# Mutating a nanobody against a Deinococcus N-acetyltransferase

The target is a RimJ/RimL family protein N-acetyltransferase from Deinococcus.

Target sequence: MTLNPTHLPVPTELVTPRFALRRQQLTDNAVDYDAVMDSQGDLRIWSDSTWPEDTFTLKENAQDLAMHIGEHDRDEAYGFSIFSADQGQFLGSLYVNQVAPFIDNYRTDSQTAERLKQVDARVEYWLRRGVDRAFEMEFLRAVQAWMVEAWWFQRVAFGSRRGMHEQRGRYEAAGMTELAQLIAKEGERRFHFHT

Starting nanobody, numbered sequentially rather than by an antibody scheme: QVQLQESGGGLVQPGGSLRLSCAASGFTFSNYGMRWYRQAPGEEREFVAFIGSDGSETNYADSVKGRFTISRDNGKNTLYLQMNSLKPEDTAVYFCVATDRGYARSWGQGTQVTVSS

The predicted pose of the binder on its target:
Amino acid sequence: MTLNPTHLPVPTELVTPRFALRRQQLTDNAVDYDAVMDSQGDLRIWSDSTWPEDTFTLKENAQDLAMHIGEHDRDEAYGFSIFSADQGQFLGSLYVNQVAPFIDNYRTDSQTAERLKQVDARVEYWLRRGVDRAFEMEFLRAVQAWMVEAWWFQRVAFGSRRGMHEQRGRYEAAGMTELAQLIAKEGERRFHFHT
Amino acid sequence: QVQLQESGGGLVQPGGSLRLSCAASGFTFSNYGMRWYRQAPGEEREFVAFIGSDGSETNYADSVKGRFTISRDNGKNTLYLQMNSLKPEDTAVYFCVATDRGYARSWGQGTQVTVSS
Repeated sequence: MTLNPTHLPVPTELVTPRFALRRQQLTDNAVDYDAVMDSQGDLRIWSDSTWPEDTFTLKENAQDLAMHIGEHDRDEAYGFSIFSADQGQFLGSLYVNQVAPFIDNYRTDSQTAERLKQVDARVEYWLRRGVDRAFEMEFLRAVQAWMVEAWWFQRVAFGSRRGMHEQRGRYEAAGMTELAQLIAKEGERRFHFHT
Repeated sequence: QVQLQESGGGLVQPGGSLRLSCAASGFTFSNYGMRWYRQAPGEEREFVAFIGSDGSETNYADSVKGRFTISRDNGKNTLYLQMNSLKPEDTAVYFCVATDRGYARSWGQGTQVTVSS
């Protein structure tokens, strides 16, 4: 499965006065890992899992990055590193992912599945601990514009997991509404789509 | 469609061994790092072991290090967990996942391992 069946040019970066996104590279591993381990509590909520575990290693992080870079090269998903505009501070990651393969992991009624057919990609991102609220809103609005202006998708949705209440508030403050909600086949995990 | 099927669980005495298998389909198995997780009743899913996409990198939870060995056969699209010197605290349902920063693409139904005298 591919996000790019017509082989259009994939955007390589988003550059603003406050931040820059560019595709993930293996040379990002050290700064990426530092941000991951500095943000453990937030990332366990973001991932709705025990990742990153206290025992999570730099080598494991490199393997995760290599997998995302490979997916990017094959148009299966796209991963970007987020940096401060003044260059050196790593701030987080943004992912552009497929929808159809993802929803197969959830209980999905026919009405929800039909609504999600209009979504060409789902966007998820995390920002490291310590970025301020104004920056988070500016980042989200810039990404919204970028998805419309630079990408070929007719509609994208922004994803969030069950504990990400503040993030859903930010999506709504940016003018989005919840399109659909997926419920795990087992347990209490949920995934929300805003568009 | 990603599918993962765990097998090889069962009842075993303390000190015994089991080998779990995870058959993968619906994706290019050799492109993904894989993990085993386990879950005891009333507990969160616990990391057990990791193996990189080509098999060259591994990591283990401290509680299983030296006793469990993760491996993969990319020609057969199969992940394995060799479990030796089993203890009652290893009792759990074991799951395999293709991992990508904590969001698994798919979770199987798991395979039950019970370690009891």

Every structure and binding effect described here is a prediction, and none has been measured.

1. The first candidate is G52N, with the starting nanobody as the template. G52, in CDR2, only grazes the target's Q63. When G52N is modeled, the complex is strongly destabilized. No reliable binding pose emerges. The site may lack room for a side chain, or the loop may need a backbone shape that suits glycine.

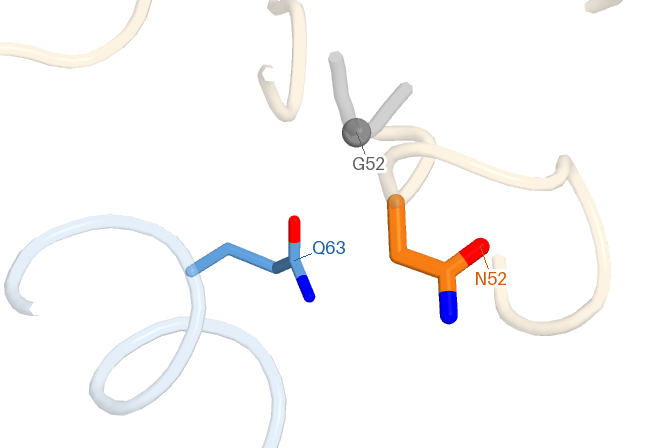
G52N beside the target's Q63, with the old side chain gray, the new one orange and target residues blue. Here and below, any dashes link polar atoms that lie close in one sampled model; the description keeps to bonds found in a majority of the models.

2. In the template for Y32H/R105T, CDR1's Y32 lies against the target's M67 and hydrogen-bonds to E71. CDR3's R105 forms a salt bridge with the same E71 and a backbone hydrogen bond to the target's N105. The predicted verdict is greatly reduced binding. The pose becomes uncertain. Both replacements are shorter and may fail to reach E71, though their effects cannot be separated.

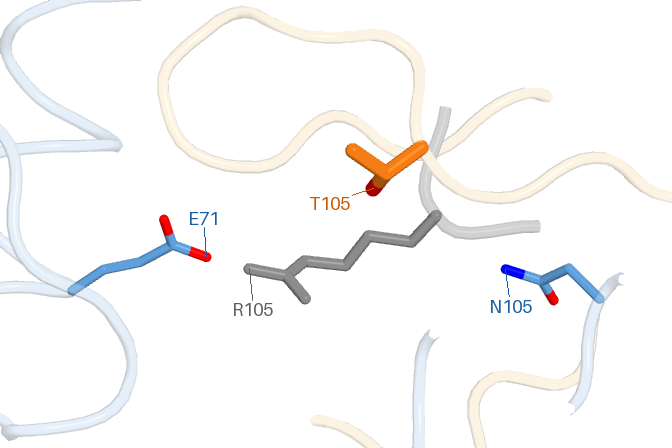
R105T laid onto the template's pose, with the target's E71 and N105.

3. R101S/Y103H alters CDR3 twice. R101 pairs with the target's D32, rests against W51, D64 and H68, and hydrogen-bonds to N61, S93 and Y95. Y103 lies on the target's W46, E124 and R161. In silico, the variant's affinity declines relative to the template. The model cannot place it with confidence. Serine lacks arginine's reach and charge, a plausible cause, although the smaller ring at 103 may contribute.

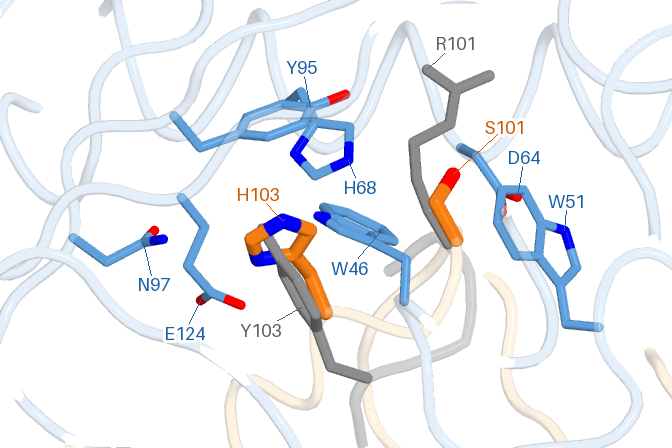
R101S/Y103H with target residues including W46, W51, D64, H68 and E124.

4. G52Y/D100G replaces the glycine that brushes the target's Q63 and the CDR3 aspartate that sits on the target's M67 and H68. The variant looks, in the model, like a much worse binder than the template. It has no dependable pose. Since asparagine alone is poorly tolerated at 52, the bulkier tyrosine is a suspect, but glycine at 100 also removes a packing side chain.

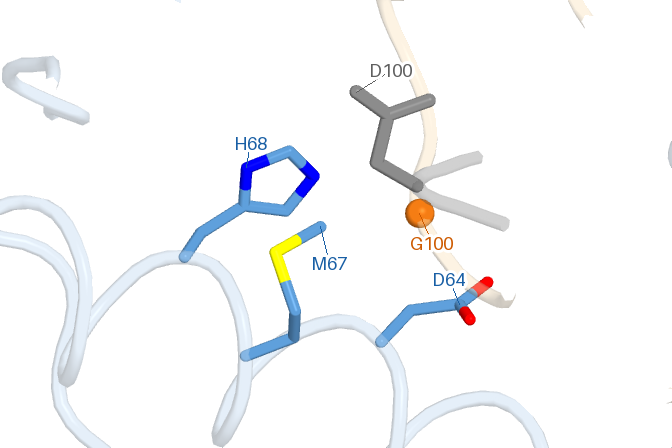
D100G with the target's D64, M67 and H68.

5. G102V/S106H lies within CDR3. G102 skims the target's S47, S49 and W51, while S106 hydrogen-bonds to the target's N105. Modeling the pair gives a greatly destabilized complex. No clear pose is found. Both mutations add bulk, and a branched valine next to R101 could crowd the loop or change its shape.

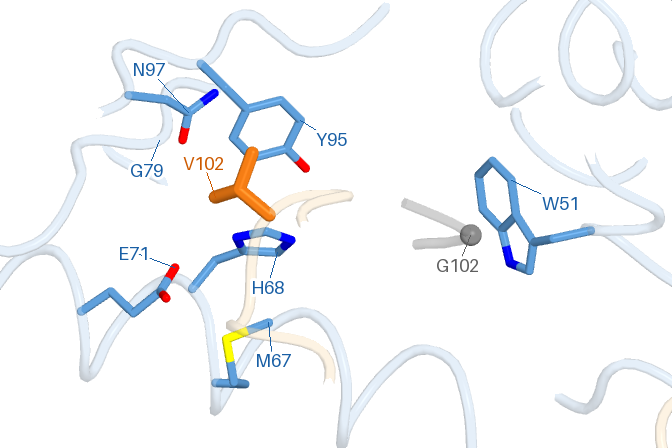
G102V laid onto the template's pose, with target residues including W51, H68 and Y95.

6. R35Y/N59H changes residues that share a partner. R35, in CDR1, forms salt bridges with the target's E60 and D64, and N59, in CDR2, hydrogen-bonds to E60. The computed verdict is sharply reduced binding. The nanobody's placement is uncertain. Tyrosine cannot supply a positive charge to this acidic helix, and histidine may not reproduce asparagine's hydrogen bond.

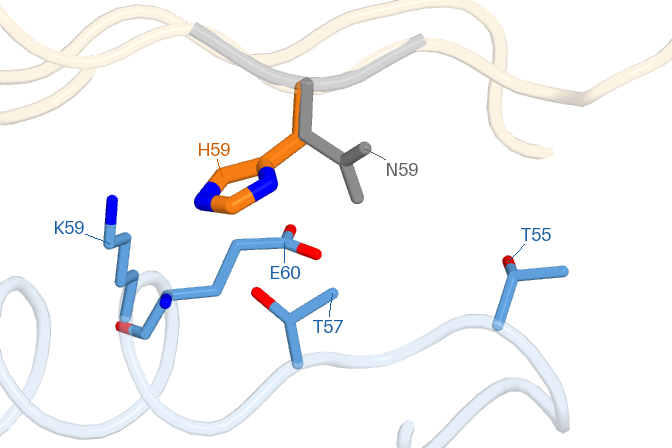
N59H laid onto the template's pose, with the target's T55, T57, K59 and E60.

7. R35N/E57P changes the same arginine, paired with the target's E60 and D64, along with CDR2's E57, which rests on the target's K59. In silico, affinity falls far below the template's. There is no trustworthy pose. The charge at 35 is again gone, but proline may independently distort CDR2.

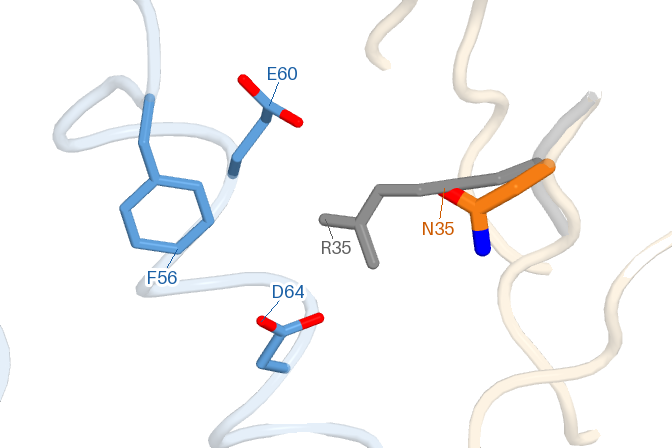
R35N laid onto the template's pose, with the target's F56, E60 and D64.

8. Y103R replaces the CDR3 tyrosine that lies on the target's W46, E124 and R161. The variant looks like a much better predicted binder and becomes the template. R103 keeps those neighbors, also packs against the target's S47 and Y95, and forms a salt bridge with E124. Framework residue W107 gains contact with the target's R189. Arginine probably suits the site because its long chain can pack much as the ring does while its tip pairs with the acid. That apparently outweighs the nearby positive charges of the target's R122 and R161.

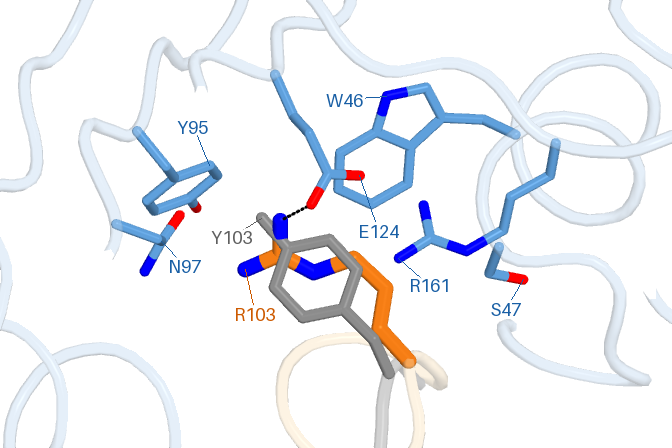
Y103R with target residues including W46, S47, Y95, E124 and R161.

9. N31K/R35L changes CDR1. N31 makes only glancing contact with the target's M67 and R74, and R35 in this template pairs with the target's E60. When N31K/R35L is modeled, the complex is severely destabilized. Its pose is unresolved. Leucine cannot form the salt bridge, and lysine could be repelled by the target's R74. Each replacement of R35 has fared badly, though always alongside another mutation.

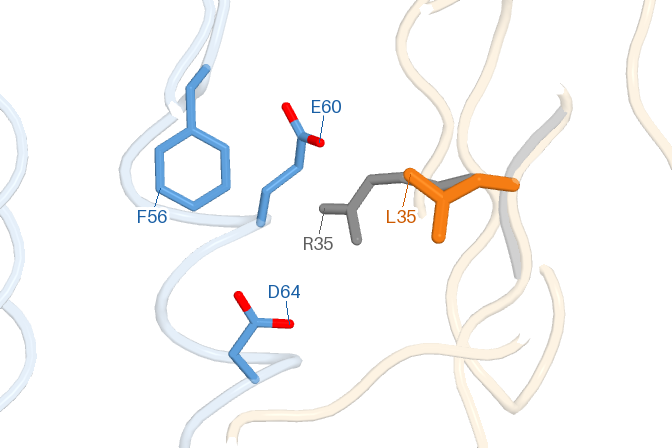
R35L laid onto the template's pose, with the target's F56, E60 and D64.

10. R101K/R105E changes two CDR3 arginines. R101 pairs with the target's D32 and lies against W46, W51 and H68, while R105 pairs with the target's E71 and bonds through the backbone to N105. The predicted verdict is much weaker binding. K101 keeps D32 and W51 and touches D64, but loses W46 and H68. E105 gives up its old partners to pack on the target's F102, hydrogen-bond to Y106 and pair with R161. These new contacts apparently do not make up for the lost ones.

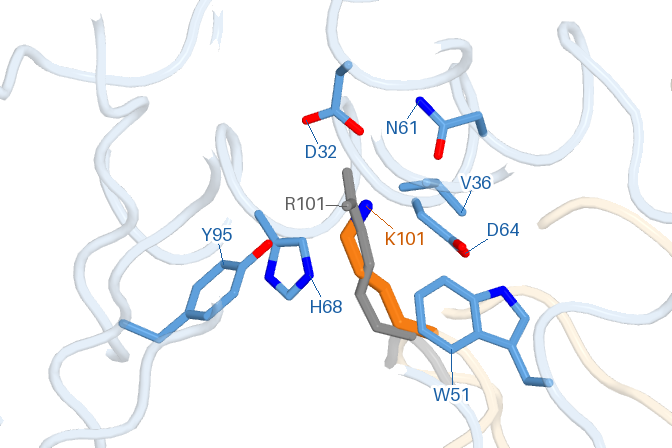
R101K with target residues including D32, W51, D64 and H68.

11. R101F changes only the arginine that pairs with the target's D32 amid W46, W51 and H68. In silico, the variant's affinity drops steeply relative to the template. F101 rests on the target's W51 and D64, with no salt bridge. This single mutation shows that R101 matters in its own right. The pocket seems to need a polar, charged tip as well as a flat surface for packing.

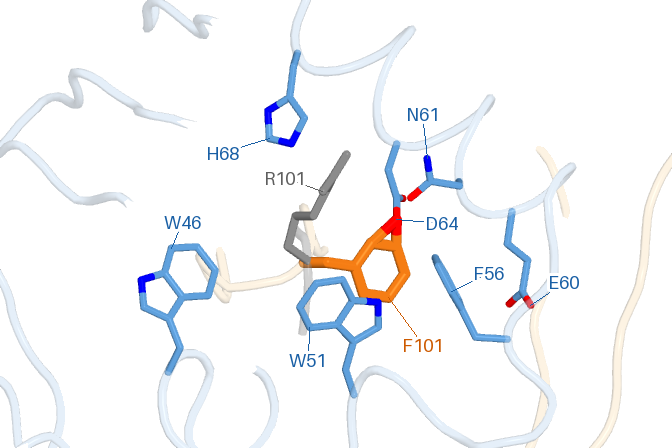
R101F with target residues including W46, W51, D64 and H68.

12. R101K/R103H replaces the arginines paired with the target's D32 and E124, which both also lie on W46. As modeled, the variant looks like a far worse binder than the template. K101 again holds D32 but loses W46 and H68. H103 packs on the target's W46, S47 and R161 and hydrogen-bonds to R161, but loses E124 and Y95. The nanobody's S53 and W107 also let go of the target's Q63 and R189. Both lysine variants suggest that charge alone is insufficient at 101, although neither isolates it.

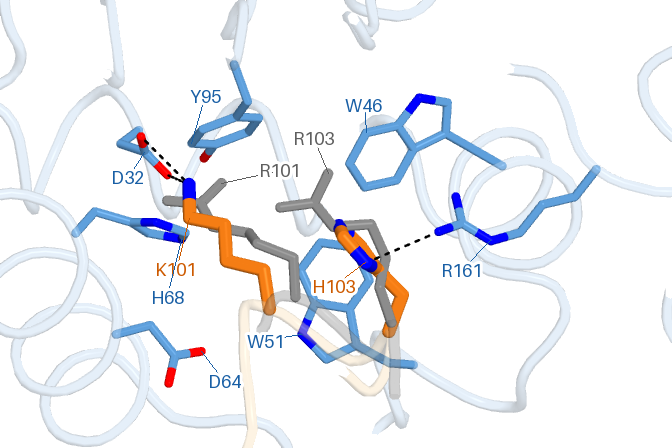
R101K/R103H with target residues including D32, W46, W51, Y95 and R161.

13. E57I/S106G changes the CDR2 glutamate resting on the target's K59 and the CDR3 serine that now only brushes the target's N105. When the pair is modeled, the complex is stabilized, and this candidate becomes the template. I57 still lies on K59, and G106 remains marginal. Elsewhere, R35 gains a salt bridge to the target's E53, and R101 gains one to D64. Isoleucine may suit the hydrocarbon stem of K59, and glycine may let CDR3 relax, but the local contacts do not settle which helps.

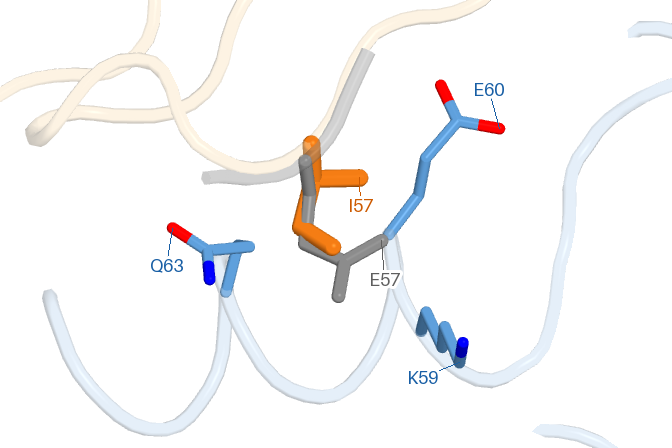
E57I with the target's K59, E60 and Q63.

14. D100P replaces an aspartate that packs on the target's M67 and H68, hydrogen-bonds to H68 and sits near the like-charged E71. The computed verdict is essentially unchanged binding, so the template stays. P100 packs against the target's D64, M67 and H68. R35 switches from the target's E53 to D64, while R101 trades its salt bridge and packing with D64 for a backbone hydrogen bond and gains W46. Relief of repulsion may offset the lost hydrogen bond at 100, and the acid there appears dispensable.

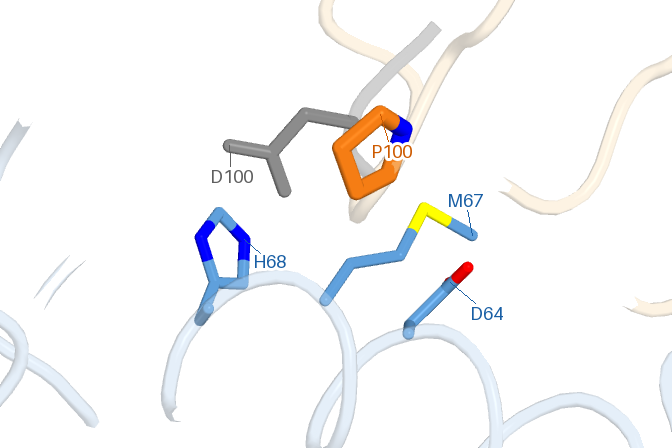
D100P with the target's D64, M67 and H68.

15. In the template for Y32F/R101M, Y32 lies on the target's M67 and E71 and hydrogen-bonds to E71. R101 pairs with the target's D32 and D64, packs against W51 and H68, and hydrogen-bonds to N61 and Y95. In silico, affinity declines sharply relative to the template. No convincing pose remains. Both mutations keep much of the bulk but remove the polar end. Losing R101 could be enough, so the value of Y32's hydroxyl stays open.

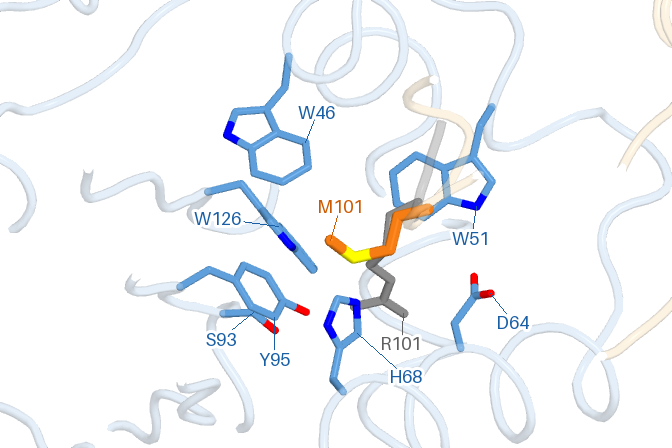
R101M with target residues including W51, D64, H68 and Y95.

16. G102R/G106S changes the glycine skimming the target's S47, S49 and W51, and restores the original serine beside the target's N105. The variant looks like a much poorer predicted binder than the template. The model cannot settle on a pose. Serine at 106 is compatible with earlier templates, so the likelier cause is arginine crowding position 102.

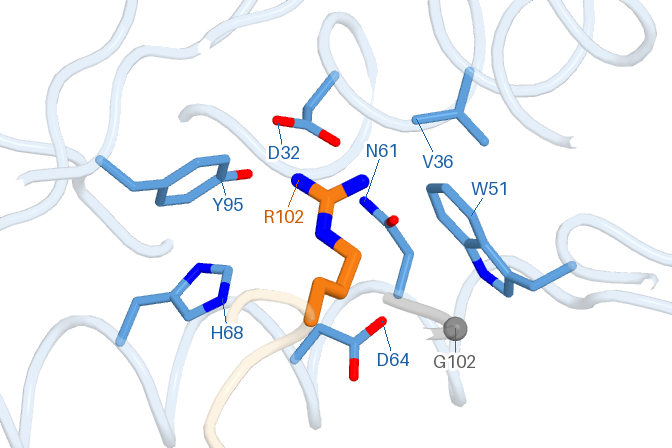
G102R laid onto the template's pose, with target residues including D32, W51, D64 and H68.

17. D100A/G102A puts alanine on either side of R101. D100 lies on the target's M67 and H68, hydrogen-bonding to the latter, and G102 grazes the target's S47, S49 and W51. When the pair is modeled, the complex is strongly destabilized. A100 touches the target's D64 and M67 but loses H68, and A102 presses on W46 and S47. The nanobody's Q1, R35 and N59 lose contacts with the target's D104, E53 and E60, respectively. Even a methyl group at 102 may shift the nanobody, though the loss of H68 could also matter.

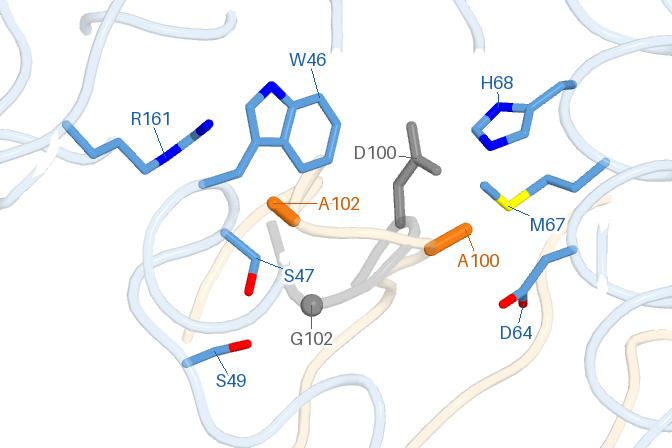
D100A/G102A with target residues including W46, S47, D64, M67 and H68.

18. G33V/D100K changes a CDR1 glycine with no lasting target contact and the aspartate that sits on the target's M67 and H68, near E71. The predicted verdict is improved binding, and both mutations are kept. V33 packs on the target's Q63. K100 retains M67 and H68 and forms a salt bridge with E71. N31 gains contact with the target's R74, and Y32 a hydrogen bond to E76. R35 moves from the target's E53 to D64, while R101 loses its D64 salt bridge and R103 its Y95 contact. Turning repulsion into attraction at 100 and filling space at 33 are both plausible gains, and neither is tested alone.

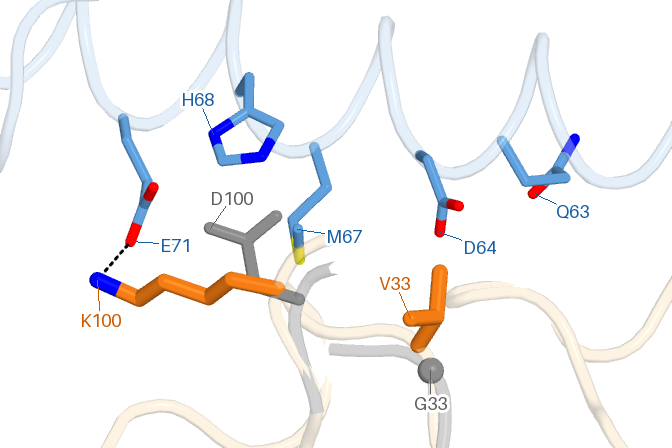
G33V/D100K with the target's Q63, D64, M67, H68 and E71.

The best design overall is G33V/E57I/D100K/Y103R/S106G. It has a confidently modeled interface and is predicted to bind far better than the starting nanobody.

Final sequence: QVQLQESGGGLVQPGGSLRLSCAASGFTFSNYVMRWYRQAPGEEREFVAFIGSDGSITNYADSVKGRFTISRDNGKNTLYLQMNSLKPEDTAVYFCVATKRGRARGWGQGTQVTVSS

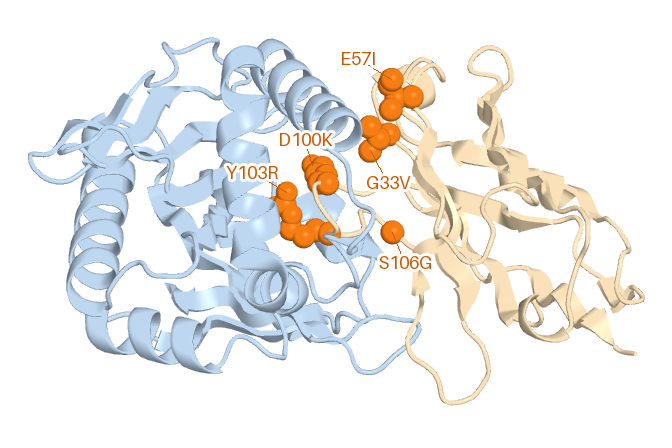
The whole final complex, with the target pale blue, the nanobody pale orange and the side chains that differ from the start as orange spheres.

For this target, the predictions favor long, positively charged CDR3 side chains that pack along their length and end at an acid. The nanobody's R101 reaches the target's D32 among W51, H68 and Y95, hydrogen-bonding to N61, S93 and Y95. Its R103 lies on the target's W46 and pairs with E124. These arginines have the clearest support. Position 100 is more permissive: the favored residues keep contact with the target's M67 and H68, and lysine also reaches E71.

Around this core, the predictions favor keeping R35 opposite the target's acidic E60 and D64, Y32 on M67 and E71, N59 at E60, and R105 near N105. Nonpolar V33 and I57 suit the target's Q63 and K59, and glycine is favored at 106. All of this evidence comes from paired mutations. The nanobody's F47 and F50 add packing on the target's E53, E60 and Q63, but are untested.

The predictions argue against replacing R101, even with lysine, removing the charge at 35, or putting histidine at 103. They also disfavor adding side chains at the nanobody's G52 and probably G102, where a glycine with few contacts may still be needed for the loop to fit.